# Substitutions in a minibinder designed against chloramphenicol acetyltransferase

The target is bacterial chloramphenicol acetyltransferase.

Target sequence: MHLGESFYTEEELKQFGFKYLGKDVKIKRNVGIFFTENVSIGDHVRIDDFTIIVAGQPGMTIGSYVHIASHCYLAASHGIVMEDFSGISPGVKIFSGSDDYSGERLTNPTLPKKYIGGKGGTVLLKRHVIIGAGTTILPGCVLGEGTSVGAMSLVTKSLDPWGVYFGIPVRRLKDRKKKLLDLEREFLENMN

Starting binder sequence: MDFAEPTIAKYPDGDIIINLKAQKDFKDENGNKKRLRIRIRISIIKKGDKYTVKVKIKIEVES

Backbone model:
């Protein structure tokens, strides 16, 4: 017996106008996804309650076998890509845009565009990237394949692949083991 | 056709697996809404100096 909201049905998901919607996508009913026409979702994706995705252009691209845990905030005003087998833990925040902090322009979306500035950069989580709970990722960061980031960390720059990172700002602690790649290959070769 | 981004997995021993995914909504001859899904997996297997290429294609129609 469970208390709480269930997943949207597959039929309901097909009606929300996603740019691309793969099969076996599970989205909890208290998830907010804004500008669904700019959101692509692959196969076997799970998105848990109280996560908010705001897609601009180029929007949000989610691969296959991706888990987006609860209470995440994904500001895809300048693009967020999560490749196959990537995942983010509860409370993760990813920003692809930043307001103007220099004082040269006004700073928020309640104003006409001619007065506001800001910069952006696509955030890319490559294959097998895993992000610990409560971590924040800043605009323009490319997290290389297999990157592991610990909880409550701050990613300010792109990260080299197959590292275990932690801290504010993150530092590389050690190399991440690659045995999971053998399991992925076995899985991919055995699926029908 | 609607396309997912291609994906490429590269393995330490030199193997490569590429996944391509596309789909299209259409109506059948009776007006029922259907979805065509195309999934292509290309496996490039390195054995010494030689490569073997395997291609698996799955085509499905869903209601």
């Amino acid at each position: 017996m469970h208390l709480g909201e269930s997943f949207y049905t597959e039929e309901e998901l097909k009606q929300f106008g996603f740019k691309y919607l793969g099969k076996d996508v599970k989205i909890k009913r208290n998830v907010g996804i804004f500008f669904t026409e700019n959101v692509s979702i692959g196969d076997h994706v799970r998105i848990d309650d109280f996560t908010i995705i705001v897609a601009g252009q180029p929007g949000m691209t989610i691969g296959s076998y991706v888990h987006i845990a609860s209470h995440c905030y994904l500001a895809a005003s300048h693009g967020i890509v999560m490749e196959d087998f990537s995942g983010i833990s509860p409370g993760v925040k990813i920003f692809s845009g930043s307001d103007d902090y220099s004082g040269e322009r006004l700073t928020n979306p309640t104003l006409p565009k001619k007065y506001i500035g800001g910069k952006g950069g696509t955030v890319l989580l490559k294959r097998h990237v895993i992000i610990g709970a409560g971590t924040t990722i800043l605009p323009g960061c490319v997290l290389g394949e297999g990157t592991s980031v610990g909880a409550m960390s701050l990613v300010t720059k792109s990260l080299d692949p197959w590292g275990v990172y932690f801290g504010i700002p993150v530092r590389r602690l050690k190399d991440r083991k690659k045995k999971l790649l053998d399991l992925e290959r076995e899985f991919l070769e055995n699926m029908n | 056709m609607d396309f997912a981004e291609p994906t490429i997995a590269k393995y330490p021993d030199g193997d490569i697996i590429i996944n391509l995914k596309a789909q299209k909504d259409f109506k059948d001859e009776n007006g029922n809404k259907k979805r065509l899904r195309i999934r292509i997996r290309i496996s490039i297997i390195k054995k010494g100096d030689k490569y073997t290429v395997k291609v698996k294609i799955k085509i499905e129609v869903e209601s």

All structures and effects on binding described here are computational predictions rather than measurements.

## 1. Threonine 7 to serine

The first step, threonine 7 to serine, yields what is predicted to be a far better binder. Thr7, on the binder's first strand, rests against target Asp84, whereas Ser7 hydrogen bonds to both Asp84 and Arg127. Removing the methyl group may free the hydroxyl to align with these polar partners. Elsewhere, binder Ile17 gains contact with target Glu189, and binder Arg41 bonds to the backbone of target Met191. This variant becomes the current lead.

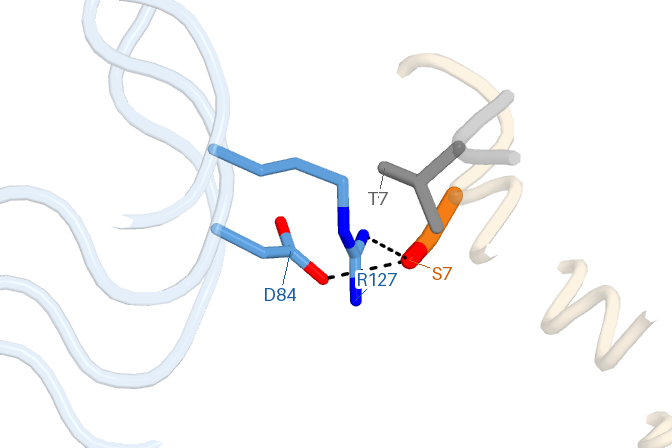
Threonine 7 to serine, with the old side chain in gray, the new one in orange, and target Asp84 and Arg127 in blue. Only one of the repeated predictions is pictured each time, with dashes for its possible hydrogen bonds; the discussion ignores those that don't recur across predictions.

## 2. Tyrosine 11 to valine

In this binder, tyrosine 11 to valine greatly reduces predicted binding. Tyr11, also on the first strand, lies against Leu181, Glu184 and Arg185 of a target helix and hydrogen bonds to Glu184. With valine, the binder can no longer be placed reliably on the target. A short, branched side chain presumably replaces neither the broad ring nor its hydroxyl. Tyr11 is retained.

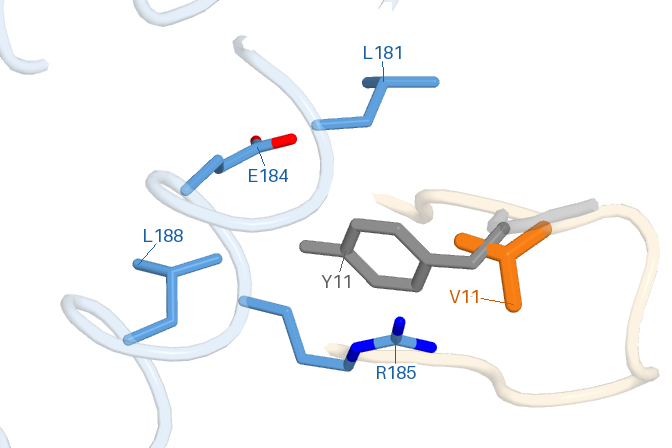
Tyrosine 11 to valine, overlaid on the earlier pose beside target Leu181, Glu184, Arg185 and Leu188.

## 3. Glutamate 62 to phenylalanine

Consider glutamate 62 to phenylalanine, which is expected to worsen binding. Glu62, on the binder's fourth strand, forms a salt bridge with target Lys14 but sits near the similarly charged Glu10. Phe62 only grazes Lys14. Binder Gln23 and Arg35 also lose hydrogen bonds to target Tyr20 and the Leu21 backbone, respectively, and binder Glu60 loses its salt bridge with target Lys23. These wider losses may account for the decline, and the substitution is dropped.

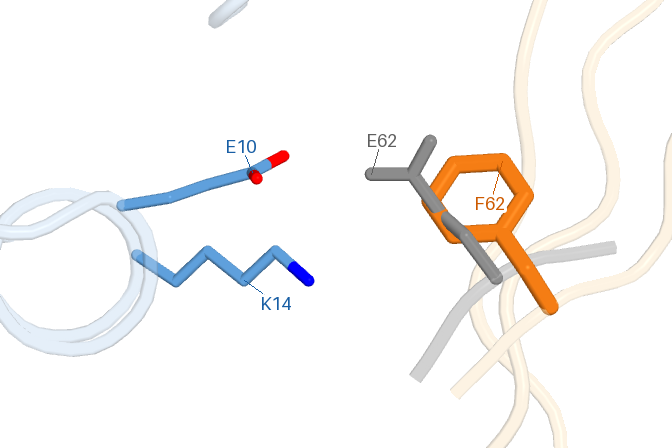
Glutamate 62 to phenylalanine, shown with target Glu10 and Lys14.

## 4. Aspartate 2 to proline

The binder is altered by changing aspartate 2 to proline, and its modelled grip on the target is loosened. Asp2, in the binder's N-terminal loop, leans on target Tyr20, a contact that proline scarcely maintains. Proline restricts the backbone and may keep the loop from settling against the ring. A new hydrogen bond between binder Ser43 and target Glu189 apparently does not compensate, so Asp2 stays.

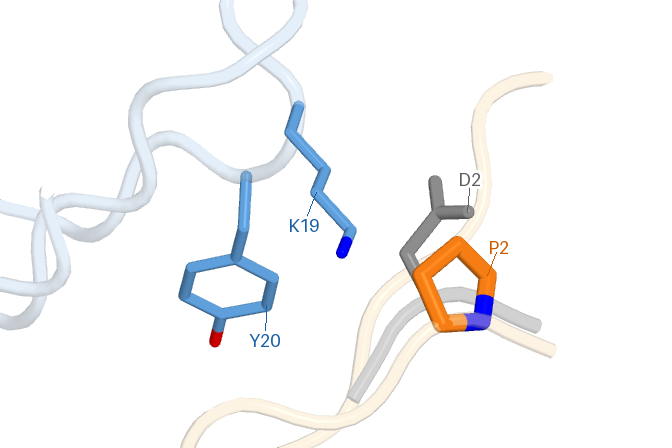
Aspartate 2 to proline, shown with target Lys19 and Tyr20.

## 5. Lysine 58 to phenylalanine

Lysine 58 to phenylalanine gives a design computed to be a better binder. On the fourth strand, Lys58 places its positive charge near target Lys23; Phe58 instead packs against target Asn192. Binder Arg39 trades its salt bridge with target Asp43 for a hydrogen bond to the Asn192 backbone, while binder Lys56 and Ser63 lose hydrogen bonds to the target. Relief of repulsion and the new packing plausibly outweigh the losses. The current lead now carries Ser7 and Phe58.

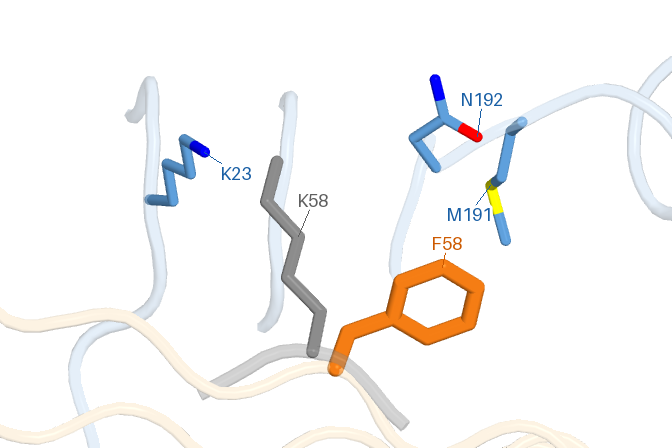
Lysine 58 to phenylalanine, shown with target Lys23, Met191 and Asn192.

## 6. Aspartate 15 to glutamate

In the binder's second strand, aspartate 15 to glutamate reduces predicted binding. Both acids form a salt bridge with target Arg185, but the longer glutamate also approaches target Glu189, and binder Ile17 loses its contact with Arg185. The extra methylene seems to add repulsion and disturb nearby packing without finding a new partner. The current lead keeps Asp15.

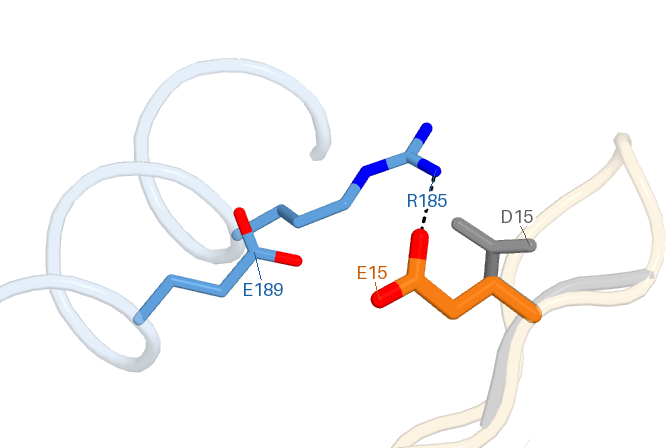
Aspartate 15 to glutamate, shown with target Arg185 and Glu189.

## 7. Arginine 37 to lysine

Consider next arginine 37 to lysine, which is predicted to worsen binding sharply. Arg37, on the binder's third strand, lies along target Lys23, whereas Lys37 merely brushes Gly22 and Lys23. The salt bridge from binder Glu60 to target Lys23 disappears as well. Since the charge is conserved, arginine's reach and flat guanidinium group are probably what matter. Arg37 is retained.

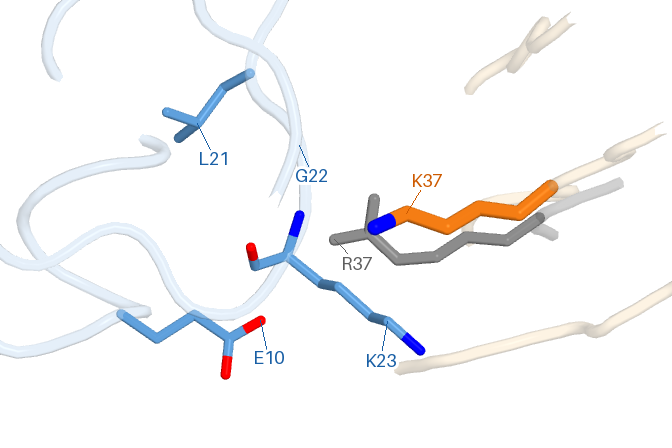
Arginine 37 to lysine, shown with target Glu10, Leu21, Gly22 and Lys23.

## 8. Arginine 35 to leucine

The third strand is altered by changing arginine 35 to leucine, and the binder's predicted grip stays about as it was. Arg35 hydrogen bonds to the backbone of target Leu21 and rests against target Lys14, bringing two positive charges together. Leu35 makes no lasting contact with the target. The lost interactions and the relieved repulsion may roughly cancel, and the current lead is unchanged.

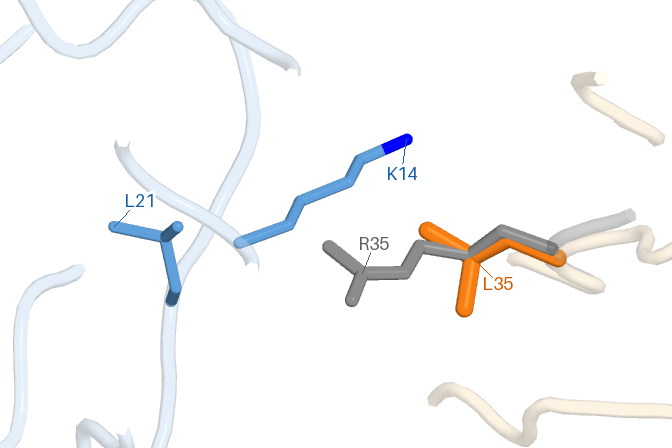
Arginine 35 to leucine, shown with target Lys14 and Leu21.

## 9. Arginine 39 to aspartate

Arginine 39 to aspartate is, by prediction, a roughly neutral change. This third-strand position loses its hydrogen bond to the backbone of target Asn192 and now places an acid near target Asp43. Both effects look unfavorable, but new contacts may offset them: binder Arg37 engages target Gly22 and the Leu21 backbone, and the backbone of binder Ser63 bonds to target Lys14. The substitution is not carried forward.

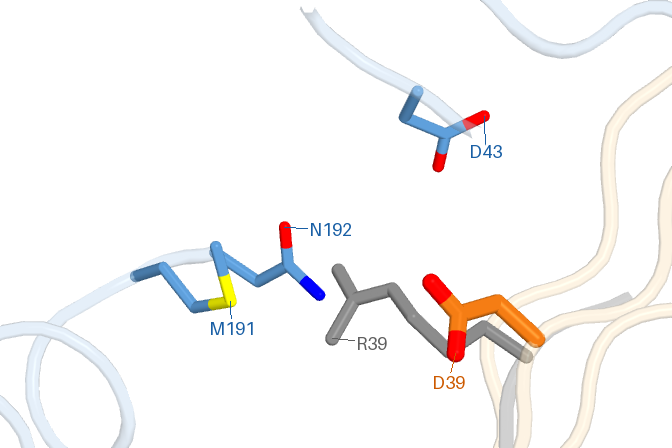
Arginine 39 to aspartate, shown with target Asp43, Met191 and Asn192.

## 10. Aspartate 13 to glutamate

In the loop joining the binder's first two strands, aspartate 13 to glutamate reduces computed binding. The salt bridge with target Arg185 survives, but Glu13 comes close to target Asp182, and binder Glu62 loses its pairing with target Lys14. As at position 15, a longer acid appears to stray toward the negative charges flanking Arg185. Asp13 stays.

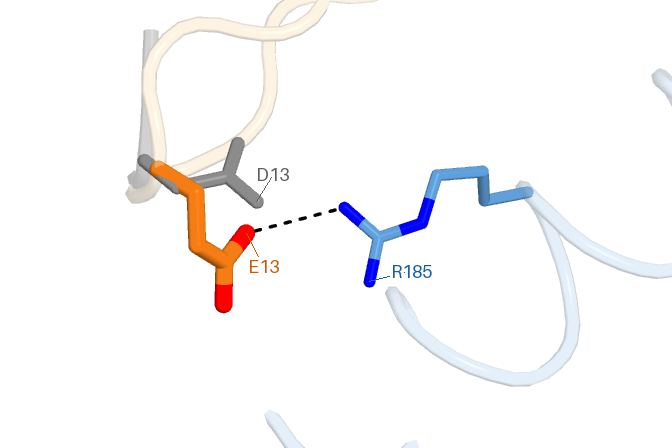
Aspartate 13 to glutamate, shown with target Arg185.

## 11. Tyrosine 11 to glutamate

Consider tyrosine 11 to glutamate, which is expected to weaken binding severely. Where binder Tyr11 covers target Leu181, Glu184 and Arg185, the variant gives no dependable bound arrangement from which to read contacts. Glutamate lacks the ring and would bring a negative charge toward Glu184. Together with the valine result, this suggests that tyrosine anchors the interface, and it remains in the current lead.

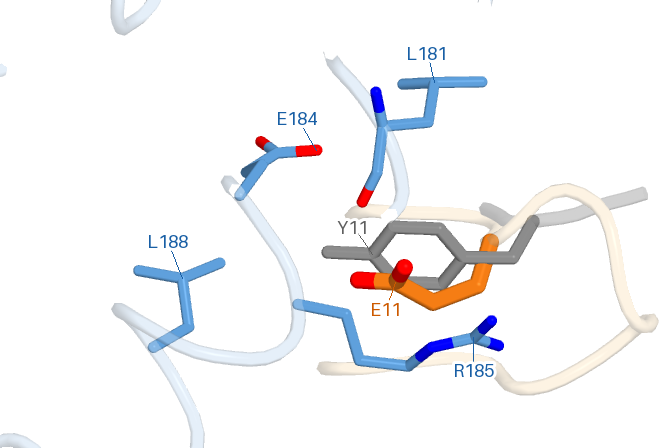
Tyrosine 11 to glutamate, overlaid on the earlier pose beside target Leu181, Glu184, Arg185 and Leu188.

## 12. Alanine 9 to glutamine

The first strand is altered by changing alanine 9 to glutamine, and the binder's modelled grip is greatly loosened. Ala9 only skims target Arg127, Glu184 and Leu188. Gln9 hydrogen bonds to target Arg127 and Glu145 and presses against Arg127 and Glu184, so its own contacts do not explain the result. The added bulk may shift the binder, since its Ile17 loses contact with target Glu189 and its distant Glu62 switches from target Lys14 to Lys23. Ala9 is retained.

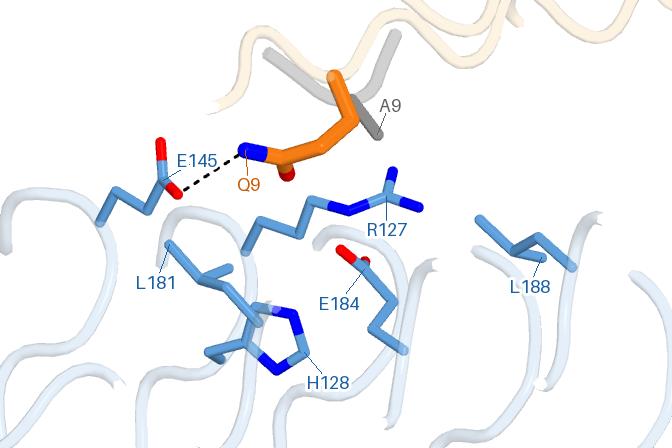
Alanine 9 to glutamine, shown with target residues including Arg127, Glu145, Glu184 and Leu188.

## 13. Arginine 41 to alanine

Arginine 41 to alanine is computed to be about neutral for binding. Arg41, on the binder's third strand, hydrogen bonds to the backbone of target Leu188 and Met191 and lies against Glu189; Ala41 simply contacts target Asn192. Neighbors may compensate, as binder Arg39 finds a different hydrogen bond to Asn192 and binder Arg37 engages target Leu21 and Gly22. The current lead keeps Arg41.

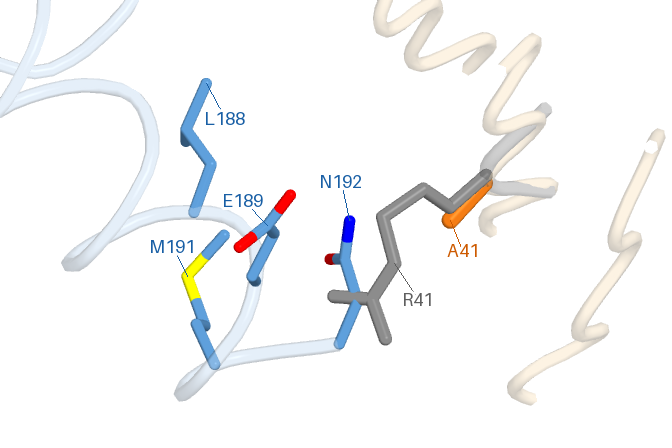
Arginine 41 to alanine, shown with target Leu188, Glu189, Met191 and Asn192.

## 14. Phenylalanine 58 to glutamate

In this binder, phenylalanine 58 to glutamate lowers predicted affinity. The ring's packing against target Asn192 is lost, and Glu58 finds no stable partner, not even the oppositely charged target Lys23. Binder Arg39 returns from the Asn192 backbone to target Asp43. The benefit of Phe58 therefore seems to involve packing, beyond the removal of a positive charge, and it is retained.

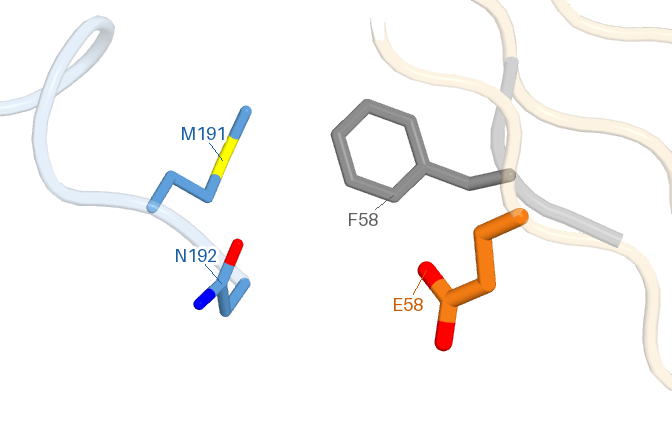
Phenylalanine 58 to glutamate, shown with target Met191 and Asn192.

## 15. Asparagine 32 to lysine

Consider asparagine 32 to lysine, which is predicted to leave binding essentially alone. Neither side chain at this third-strand position makes persistent contact with the target, so the added charge probably has little to act on. The current lead stays as it is.

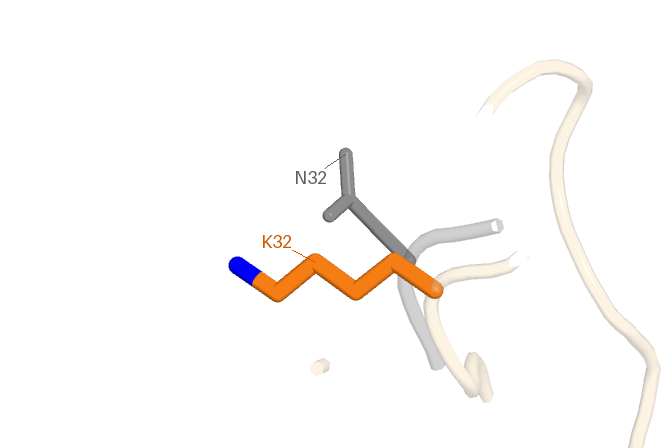
Asparagine 32 to lysine, with no target residue near enough to be drawn.

## 16. Isoleucine 17 to histidine

The second strand is altered by changing isoleucine 17 to histidine, and the binder's computed grip becomes far looser. Ile17 nestles against Arg185, Leu188 and Glu189 of the target helix, while His17 makes only glancing contact with Arg185 and Glu189. Binder Arg41 also loses its bonds to the target backbone, although binder Arg39 turns to target Tyr20 and Asp43. A flat, polar imidazole likely fits poorly against leucine and the aliphatic stems of the charged residues. Ile17 stays.

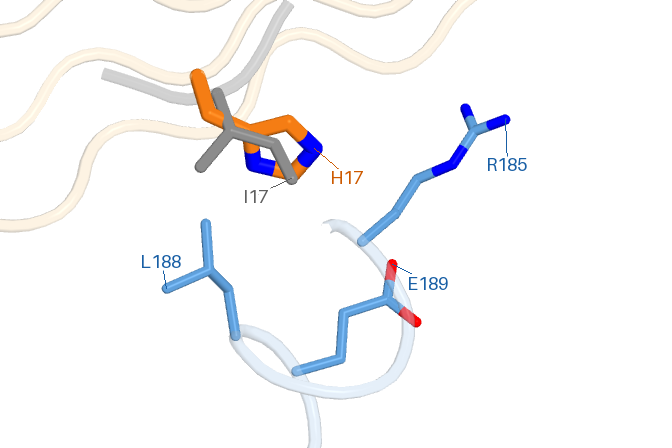
Isoleucine 17 to histidine, shown with target Arg185, Leu188 and Glu189.

## 17. Glutamate 62 to tyrosine

Glutamate 62 to tyrosine yields a design expected to bind better. The binder gives up both the salt bridge with target Lys14 and the repulsion from target Glu10, and Tyr62 makes only light contact with target Glu10 and Lys23. Binder Arg37 leaves Lys23 to form a salt bridge with target Asp43, which may supply the gain. Removing the acid is unlikely to suffice, because phenylalanine also does so and fares worse. Tyrosine, unlike phenylalanine, preserves the bridge from binder Glu60 to target Lys23. However, step 3 precedes the introduction of Phe58, so the difference cannot be assigned to the hydroxyl alone. This variant becomes the current lead.

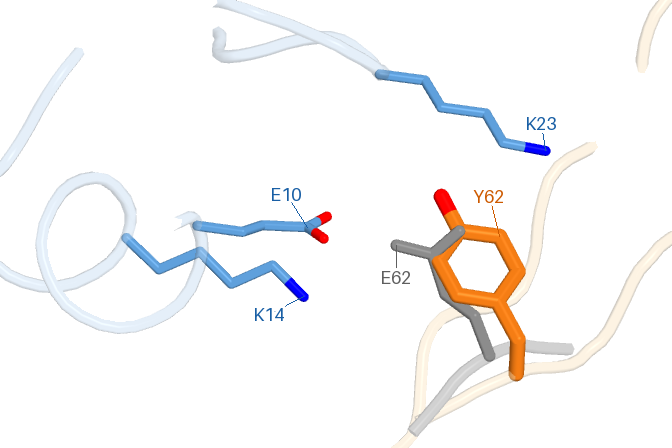
Glutamate 62 to tyrosine, shown with target Glu10, Lys14 and Lys23.

## The final design and what the predictions favor

The best design overall combines threonine 7 to serine, lysine 58 to phenylalanine and glutamate 62 to tyrosine. It is predicted to bind far better than the starting design, with a confidently modelled interface.

Final binder sequence: MDFAEPSIAKYPDGDIIINLKAQKDFKDENGNKKRLRIRIRISIIKKGDKYTVKVKIFIEVYS

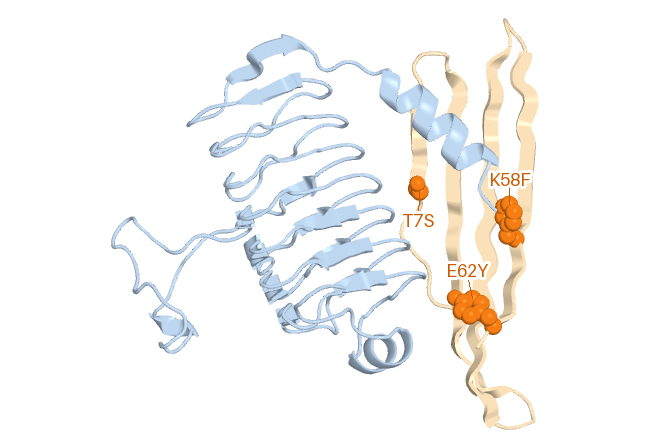
The final complex, with the target in pale blue, the binder in pale orange, and the side chains that differ from the start as orange spheres.

The predictions favor, above all, a close fit to the target helix bearing Leu181 through Glu189. On the binder, this means tyrosine at position 11, the aliphatic isoleucine at 17, and short acids at 13 and 15 to pair with target Arg185. Nearby, they favor a small residue at binder position 9 and a serine at 7 that bonds to target Asp84 and Arg127.

Toward the target's loops, the favored binder residues are Asp2 against Tyr20, Arg37 paired with Asp43, Phe58 against Asn192, and Tyr62 near Glu10 and Lys23. Binder Lys21, Gln23 and Glu60 also make polar contacts here, although no step tests them directly. Binder positions 32, 35, 39 and 41 each tolerate the one substitution tried.

The predictions disfavor removing the ring at binder position 11, histidine at 17, glutamine's bulk at 9, proline at 2 and either charge at 58, as well as phenylalanine at 62 in the background tested. They also caution against seemingly conservative exchanges at 13, 15 and 37, where side-chain length and shape appear to matter even when the charge is preserved.